# Reading a nanobody interface with an FBP domain-containing protein

Target, an FBP domain-containing protein from a Candidatus Saccharibacteria bacterium: MHTVSRQELEDLLKQANIKPRLKRELRFVPEEITHWKERDFLAVLNKSKSEGVLIIPRAEATRILPFRLQKRTANASGRVEAIICDICATWQRGSNSAIISIVDSDKSSRSFLCCQDLDCSLHVRDITPAAAISRTQLRETMTVEDRIERLNQRLNEKF

Starting nanobody: QVKLEESGGGSVQAGGSLRLSCAASGHISSLYIMGWFRQVPGKEREGVARIVSGYDITWYADSVRDRFTISQDNAKNTVYLQMNSLKLEDTAIYYCTLVDLDVGDDEEPIEVWGQGTQVTVSS

In silico complex, binder last:
């Protein structure tokens, strides 16, 4: 995606009618963000990393979605087990896993397992150490191009 | 300990079909990969197909794409490989594999292999 300035984000949040409380809580430092061109979406989180907005570029308009992010808790055996990310299909250790929740209405929401870092775009492009581990564990030989297409299909389906 | 029970191999003429089955038993988690490798004597093992438990995530070798279909019965921890339009080059020993991915941060996934099933395609 193209870089997003602070002013551009503010304009997008207004257009998407994001609640004023959430807008005030977001921490956005575009100078800290790397690999802009390699991102199919960007997460902008509050300071505690529990809530934020997804920025998803689309052909006609950039989509903005508020979301919650929950840390996973240990199971009965005291383990936080590994997952397959529902967004990028990367195998992730429990320490880099989370539950993302999208509110569709006052009475409806959707929840998925995800990479806690929300760096899904970098994982499918083999930029991160987690990507290399996932290729080995899943025995995945899918091309980078096919993994990117799968990620974008899942973004469209889930968001 | 996870054990794999393989069945469905045998001999068939070119253009024919076979269905392989692999059932996992023992202590099995909810997150694992099952699938097949094949080996022609004197050559290295080649991945054929695999499926991630409970997901619609499959992979196929280019040499078998559109001819082979992997499917699963999660309730039985069983995977099936439907092999259609078989060719002479599909003759090999087919090994079922399972990788248990449901591990904590300090654990390594465990890989299990079946005994192998001969598939022979004749002209």
């Amino acid at each position: 995606m193209h870089t997003v300035s602070r002013q551009e984000l503010e304009d997008l949040l207004k257009q998407a009618n994001i609640k004023p409380r959430l807008k005030r809580e977001l921490r956005f430092v575009p100078e800290e963000i790397t690999h802009w061109k390699e991102r199919d979406f960007l997460a902008v989180l509050n300071k505690s990393k529990s809530e934020g907005v997804l920025i998803i570029p689309r052909a006609e308009a950039t989509r903005i979605l508020p979301f919650r992010l929950q840390k996973r808790t240990a199971n009965a055996s005291g383990r936080v087990e590994a997952i397959i990310c529902d967004i990028c299909a990367t195998w992730q250790r429990g320490s880099n896993s989370a539950i993302i929740s999208i509110v569709d209405s006052d009475k409806s929401s959707r929840s998925f397992l995800c990479c806690q870092d929300l760096d899904c775009s970098l994982h499918v492009r083999d930029i991160t150490p987690a990507a290399a581990i996932s290729r080995t564990q899943l025995r995945e030989t899918m091309t980078v191009e096919d993994r990117i297409e799968r990620l974008n299909q899942r973004l469209n389906e889930k968001f | 300990q996870v054990k794999l029970e393989e069945s469905g191999g045998g001999s068939v003429q070119a253009g024919g079909s076979l269905r392989l089955s692999c059932a996992a038993s023992g202590h099995i988690s909810s997150l694992y990969i099952m699938g097949w490798f094949r080996q022609v004597p004197g050559k290295e093992r080649e991945g054929v197909a695999r499926i991630v438990s409970g997901y619609d995530i499959t992979w196929y070798a280019d040499s078998v794409r559109d001819r082979f279909t992997i499917s699963q019965d999660n309730a039985k921890n069983t995977v099936y490989l439907q092999m259609n339009s078989l060719k002479l080059e599909d003759t090999a020993i087919y090994y079922c594999t399972l990788v248990d991915l449901d591990v904590g941060d300090d654990e390594e996934p465990i890989e299990v292999w079946g005994q192998g099933t001969q598939v022979t395609v004749s002209s």

The site centres on the target's strand residues I83, I84 and W91, which form a hydrophobic surface with L138 from a helix. Around them lie polar loops carrying R79, E81, R93, S95, R139 and T141. In the starting design, the binder's CDR1 and CDR2 cover target I84 and L138, while CDR3 runs across W91 to the R93–S95 loop.

Residues are numbered sequentially along each chain, not by an antibody scheme. All structures and binding outcomes here are computed predictions, not measurements. Each round is compared with the parent, the best design up to that point.

## The hydrophobic centre and its borders

What happens when the binder takes I57M in CDR2 together with V99L in CDR3?

Predicted binding is stronger, and this variant becomes the parent. Binder I57 only grazes the target, whereas M57 rests against target I84 and A89, plausibly because its longer, flexible chain reaches them more easily. Position 99 brushes target Q137 both before and after. The contacts point toward methionine, but neither replacement is tested alone, so the gain belongs to the pair.

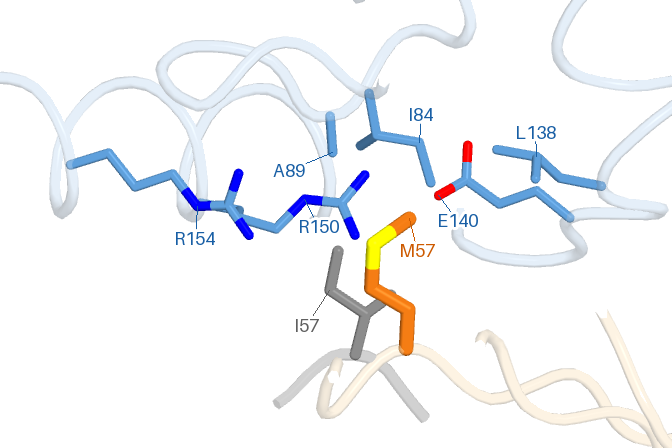
I57M near target I84 and A89, with the old side chain in gray, the new one in orange and target residues in blue. In every panel, a dashed line is a polar contact in that particular model; some don't hold up in repeat predictions, and the text doesn't count them.

How does L101F in the binder's CDR3 fare?

It scores far below the parent and is dropped. Binder L101 lies against target W91, and with phenylalanine there the nanobody can no longer be placed reliably. Pairing one aromatic ring with another can look attractive, but this space may fit leucine's shape too closely to admit a rigid ring.

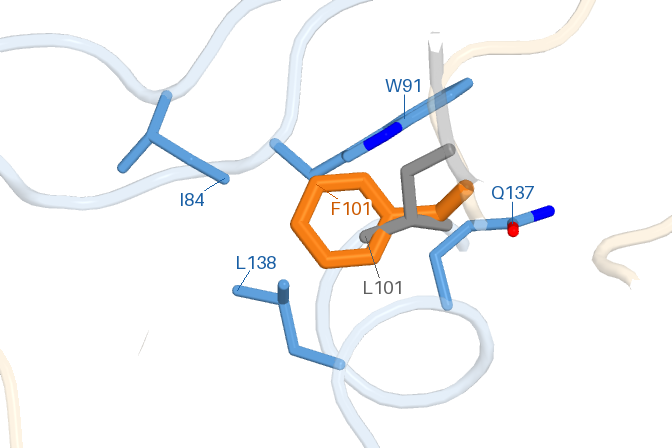
L101F among target I84, W91, Q137 and L138.

What does M57R do in CDR2?

Computed binding goes down, so M57 stays. Nonpolar contact with target I84 and A89 gives way to a positive charge near target R154, and binder W59 stops packing against target T141. Charge repulsion and lost packing probably both contribute.

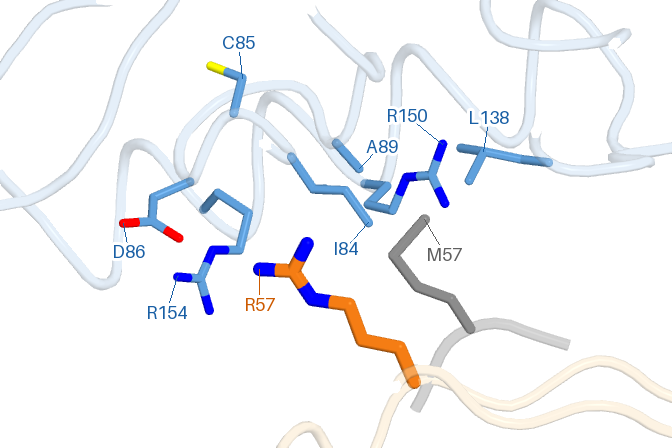
M57R beside target I84, A89, R150 and R154.

What follows from L99F, near the start of CDR3?

This replacement is expected to reduce affinity, and the parent keeps L99. Leucine only skims target Q137, while phenylalanine packs against target R139. However, the salt bridge from binder E108 to target R93 disappears, suggesting that making room for the ring costs more elsewhere in the loop than it gains locally.

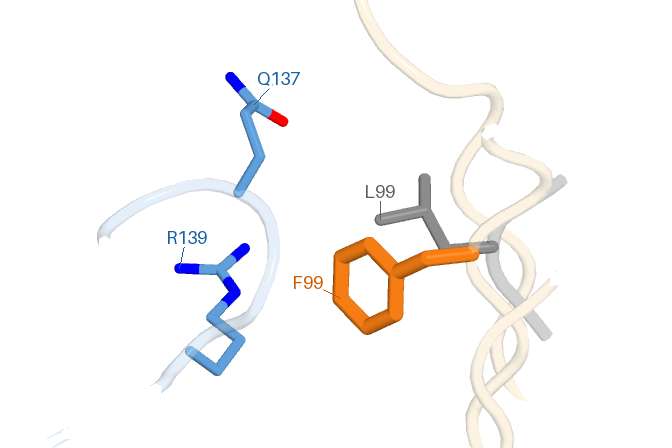
L99F with target Q137 and R139.

How does the design respond to L31D in CDR1?

Predicted binding is much weaker, and the parent stands. Binder L31 covers target I83 and I84, and the aspartate variant yields no dependable bound arrangement. A likely reason is that a carboxylate pressed against isoleucines must shed water without finding a polar partner.

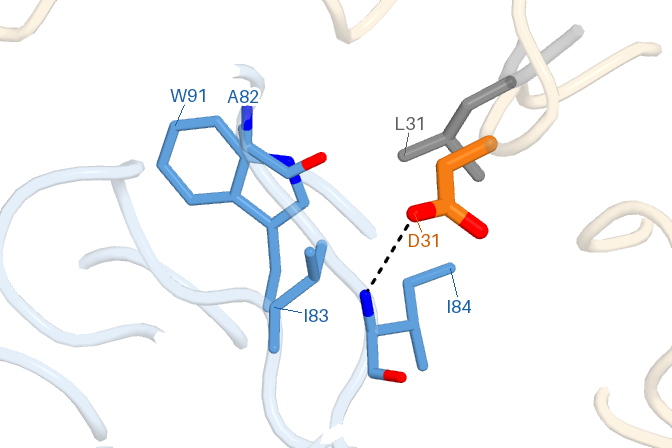
L31D facing target A82, I83, I84 and W91.

## CDR3 and the strands around target W91

What is the effect of D105T in CDR3?

Computed binding drops sharply, so D105 is retained. The aspartate lies against target R93 and S95, hydrogen-bonding to S95 and to the backbone of G94 and S95. Threonine instead makes only glancing contact with target G78, R79 and V80.

The neighbours change too. Binder D102 and D106 gain contacts with target A82 and R93 respectively, but binder V103 leaves target W91, and binder G104 and E107 lose their backbone bonds to R93. Aspartate appears to pin the whole loop in place.

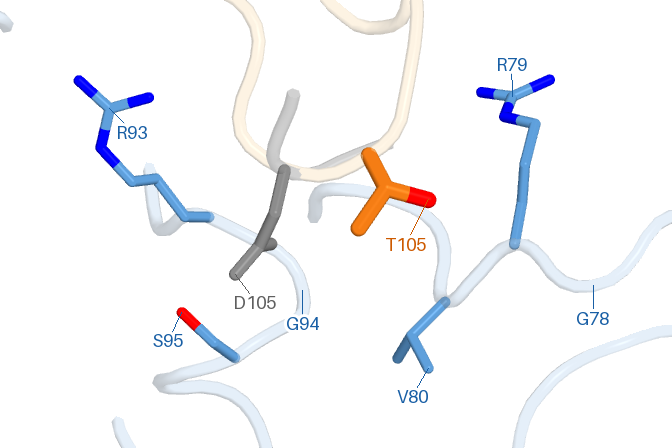
D105T with target G78–V80 and R93–S95.

What if the binder takes L31A and L101G at once?

The pair is predicted to be severely damaging and is not kept. In the parent, these leucines cover target I83 and I84, and target W91, respectively. With both cut back, no convincing complex emerges. Lost hydrophobic contact is a reasonable explanation, though this round cannot divide the cost between the positions.

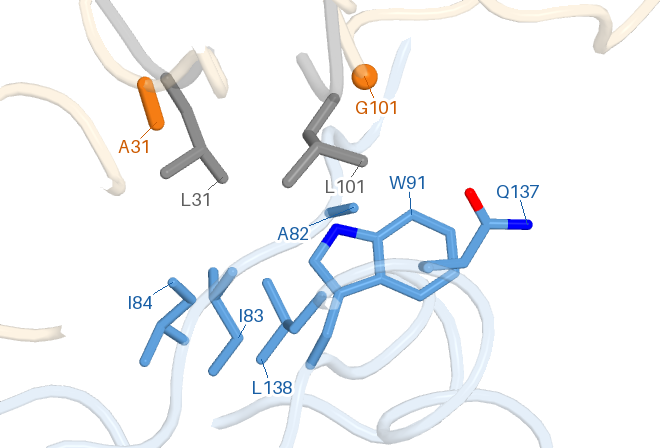
L31A and L101G laid onto the earlier design's pose, near target I83, I84 and W91.

Where does V103E, in CDR3, leave the design?

It scores far below the parent, which keeps valine. Binder V103 packs against target W91 and shares a backbone hydrogen bond with target A82. Glutamate finds no lasting partner, and the binder shifts. Binder D106 gains packing on target R93, but binder F37, G104 and D105 lose contacts with target R139, R93 and G94 respectively. A compact nonpolar side chain seems to help seat this stretch of backbone.

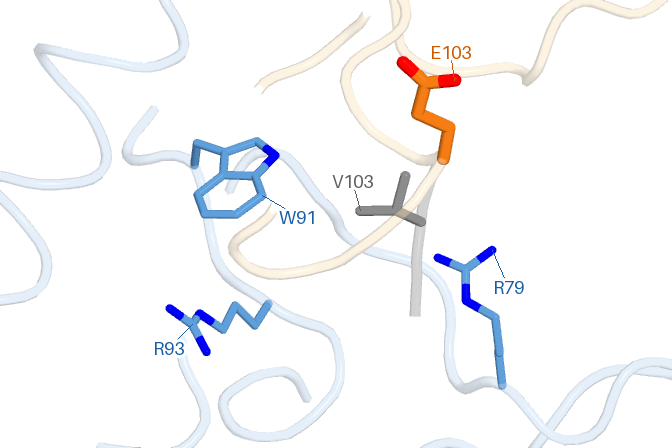
V103E near target R79, W91 and R93.

How does D105S compare with the parent?

Predicted binding is weaker, so aspartate stays. Serine holds no persistent contact where D105 bonded to target G94 and S95. Binder Y55, L99 and D102 pick up interactions, while F37, W59 and V103 lose packing. Since neither serine nor threonine stands in for aspartate, this target loop probably favors a carboxylate, a strong hydrogen-bond acceptor, over a hydroxyl.

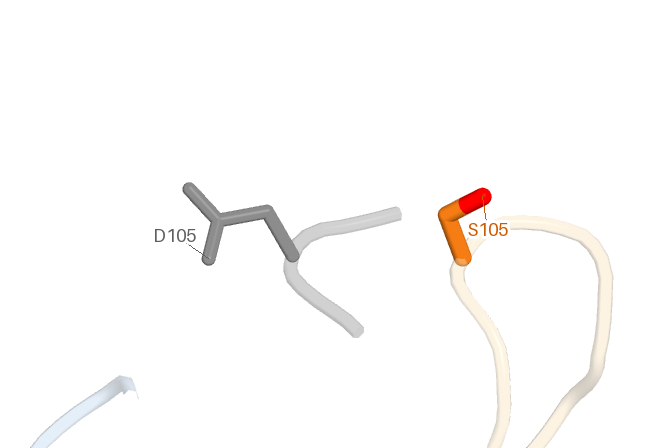
D105S with the old binder laid onto the new pose and no target residue close enough to be drawn.

## Around target I84, E81 and L138

What does Y55F change in CDR2?

It is predicted to be tolerated, scoring about level with the parent, and is not carried forward. Tyrosine packs against target I84, while phenylalanine makes only light contact with I84 and D86. Neither the hydroxyl nor the closer packing appears decisive.

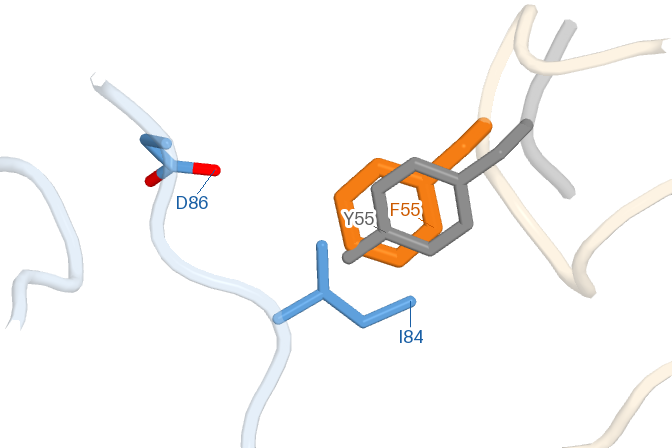
Y55F beside target I84 and D86.

What comes of L101Q in CDR3?

Computed binding falls steeply, and L101 remains. Glutamine still lies against target W91, but the binder moves: its F37 and R50 stop packing on target R139, and its V103 comes off W91. A contact can survive while the interface around it loosens. Taken with L101F, this suggests that both leucine's shape and its nonpolar character matter.

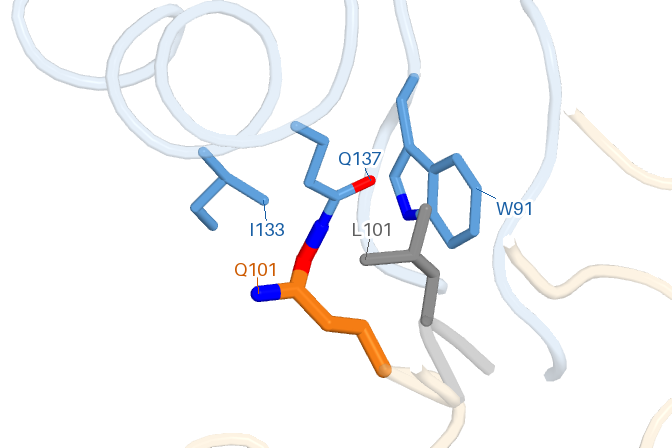
L101Q with the old binder laid onto the new pose, near target W91, I133 and Q137.

What happens with D102G, one position along?

This replacement is expected to enhance affinity, and the variant becomes the parent. Binder D102 makes a backbone hydrogen bond to target R79 but also presses its negative charge against target E81. Glycine only brushes R79, E81 and A82, and binder W59 and V103 lose their packing on target T141 and W91. Relief from repulsion, perhaps helped by a more flexible backbone, seems to outweigh those losses.

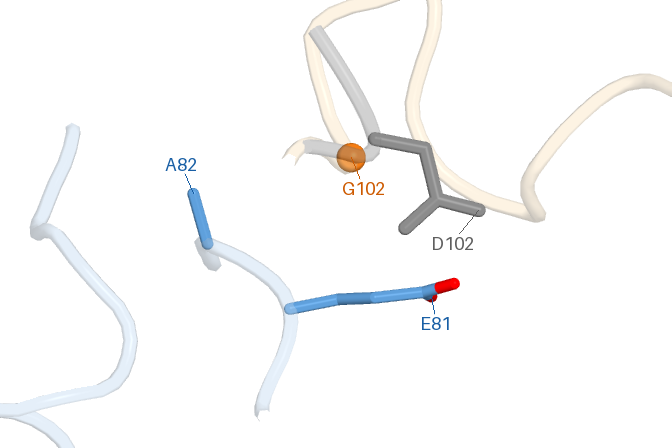
D102G next to target E81 and A82.

How does I33L in CDR1 turn out?

It is predicted to be advantageous and joins the parent. Isoleucine packs against target L138, and leucine keeps that contact while also reaching R139. Binder V103 returns to target W91, although binder D105 gives up a backbone bond to target R93. The two side chains are isomers, so the benefit probably lies in shape, with leucine branching farther from the backbone.

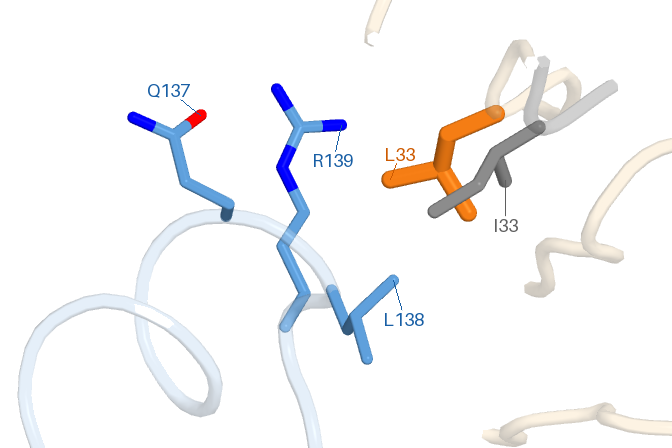
I33L alongside target Q137, L138 and R139.

## CDR3 and its CDR1 neighbours

What do L99P and E108Q do together in CDR3?

Predicted binding is far weaker, and neither is adopted. In the parent, L99 lightly touches target Q137 and R139, and E108 forms a salt bridge with target R93. The variant has no reliable placement. Proline may distort the base of the loop, and glutamine removes the bridging charge, but their effects cannot be separated here.

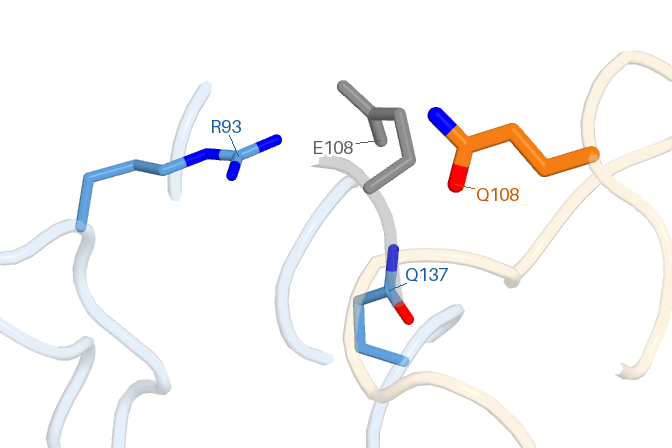
E108Q laid onto the earlier design's pose, with target R93 and Q137.

What is the result of combining binder L31W with D105S?

The combination scores far below the parent and is set aside. It alters both the packing on target I83 and I84 and the hydrogen bonding to target G94 and S95, leaving no trustworthy complex to inspect. D105S alone lowers computed binding in an earlier parent. Tryptophan's bulk may add to that cost, though no variant isolates it.

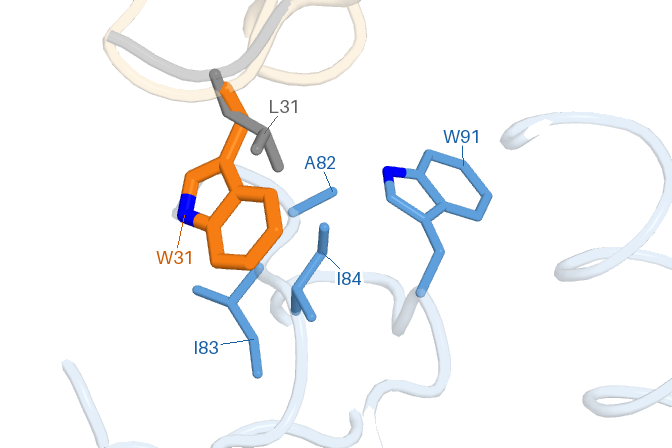
L31W laid onto the earlier design's pose, near target A82, I83, I84 and W91.

How does G102R in CDR3 affect the design?

Computed binding goes down a long way, so glycine stays. Arginine keeps the backbone bond to target R79 that G102 makes in the current parent, and it packs against target E81, but it also approaches the positive target R72. Binder L33 and L101 lose packing on target R139 and Q137 respectively, while binder W59 gains a bond to the R139 backbone. With aspartate and arginine each meeting a like charge, this spot seems best served by something small and neutral.

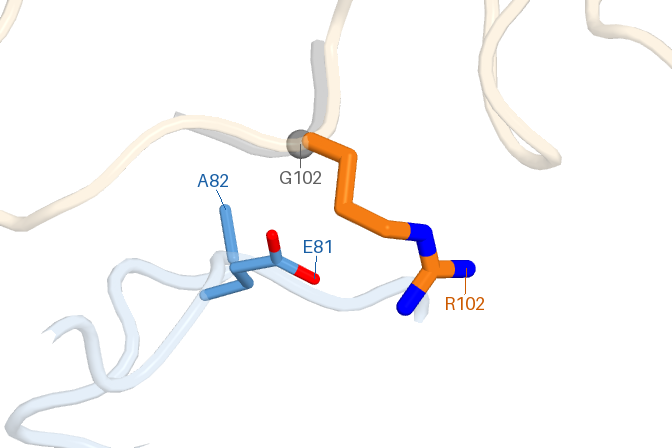
G102R next to target E81 and A82.

What does V103Y bring to CDR3?

It is expected to reduce affinity greatly, and the parent is unchanged. Valine's packing on target W91 and backbone bond to target A82 give way to faint contacts scattered over R79–E81, W91, R93 and I133. The binder shifts, its T58 bonding to target T141 and its L99 meeting target I133. Meanwhile binder L33 and F37 leave target R139, and binder L101 loses its backbone bond to W91. Tyrosine, like glutamate, is apparently too long or too polar for valine's place.

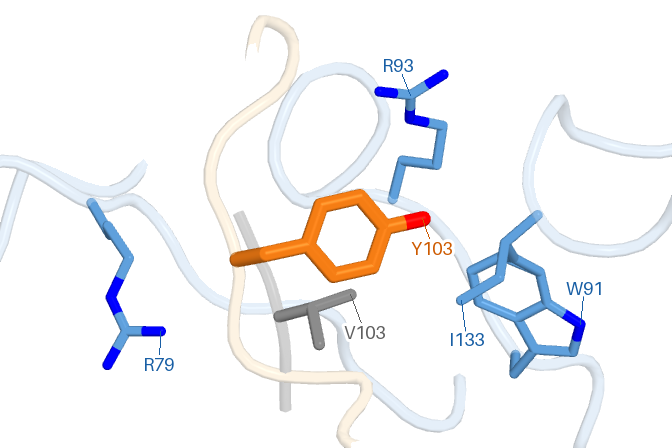
V103Y among target R79, W91, R93 and I133.

What happens when binder L31W is paired with L101G?

The pair is predicted to be highly damaging and is discarded. The parent's L31 covers target I83 and I84, while its L101 packs on target W91 and Q137 and bonds to W91 through the backbone. The variant finds no credible docking position. Added bulk at one position does not appear to offset its removal at the other, though each replacement's share is unknown.

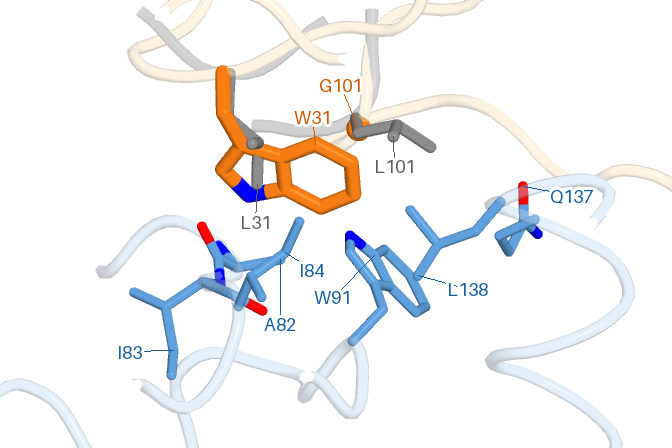
L31W and L101G laid onto the earlier design's pose, with target I83, I84, W91 and Q137.

## The whole interface

The best design overall: QVKLEESGGGSVQAGGSLRLSCAASGHISSLYLMGWFRQVPGKEREGVARIVSGYDMTWYADSVRDRFTISQDNAKNTVYLQMNSLKLEDTAIYYCTLLDLGVGDDEEPIEVWGQGTQVTVSS

It carries I33L, I57M, V99L and D102G. Its predicted binding is much stronger than that of the starting nanobody, and its interface is modelled with moderate confidence.

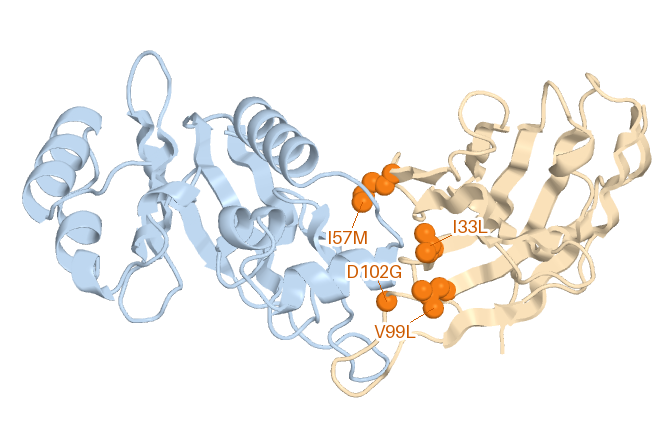
The final complex, with the target in pale blue, the binder in pale orange and side chains that differ from the start as orange spheres.

Over the target's hydrophobic centre, the predictions favor aliphatic side chains of closely matched size: binder L31 on target I83 and I84, L101 and V103 on target W91, and L33 on target L138 and R139. Binder M57 suits target I84 and A89, although its gain is seen only together with L99. Binder position 55 accepts either tyrosine or phenylalanine.

Along the polar rim, they favor aspartate at binder position 105 for target G94 and S95, and glycine at binder position 102 beside target E81. The final model also has salt bridges from binder E107, E108 and E111 to target R79, R93 and R139 respectively, none tested in isolation.

The predictions argue against aspartate at binder position 31, arginine at 57, either charge at 102 and small hydroxyl residues at 105. They also disfavor aromatic rings at 99, 101 and 103, and polar side chains at 101 and 103, where a binder should keep a snug, nonpolar fit against target W91.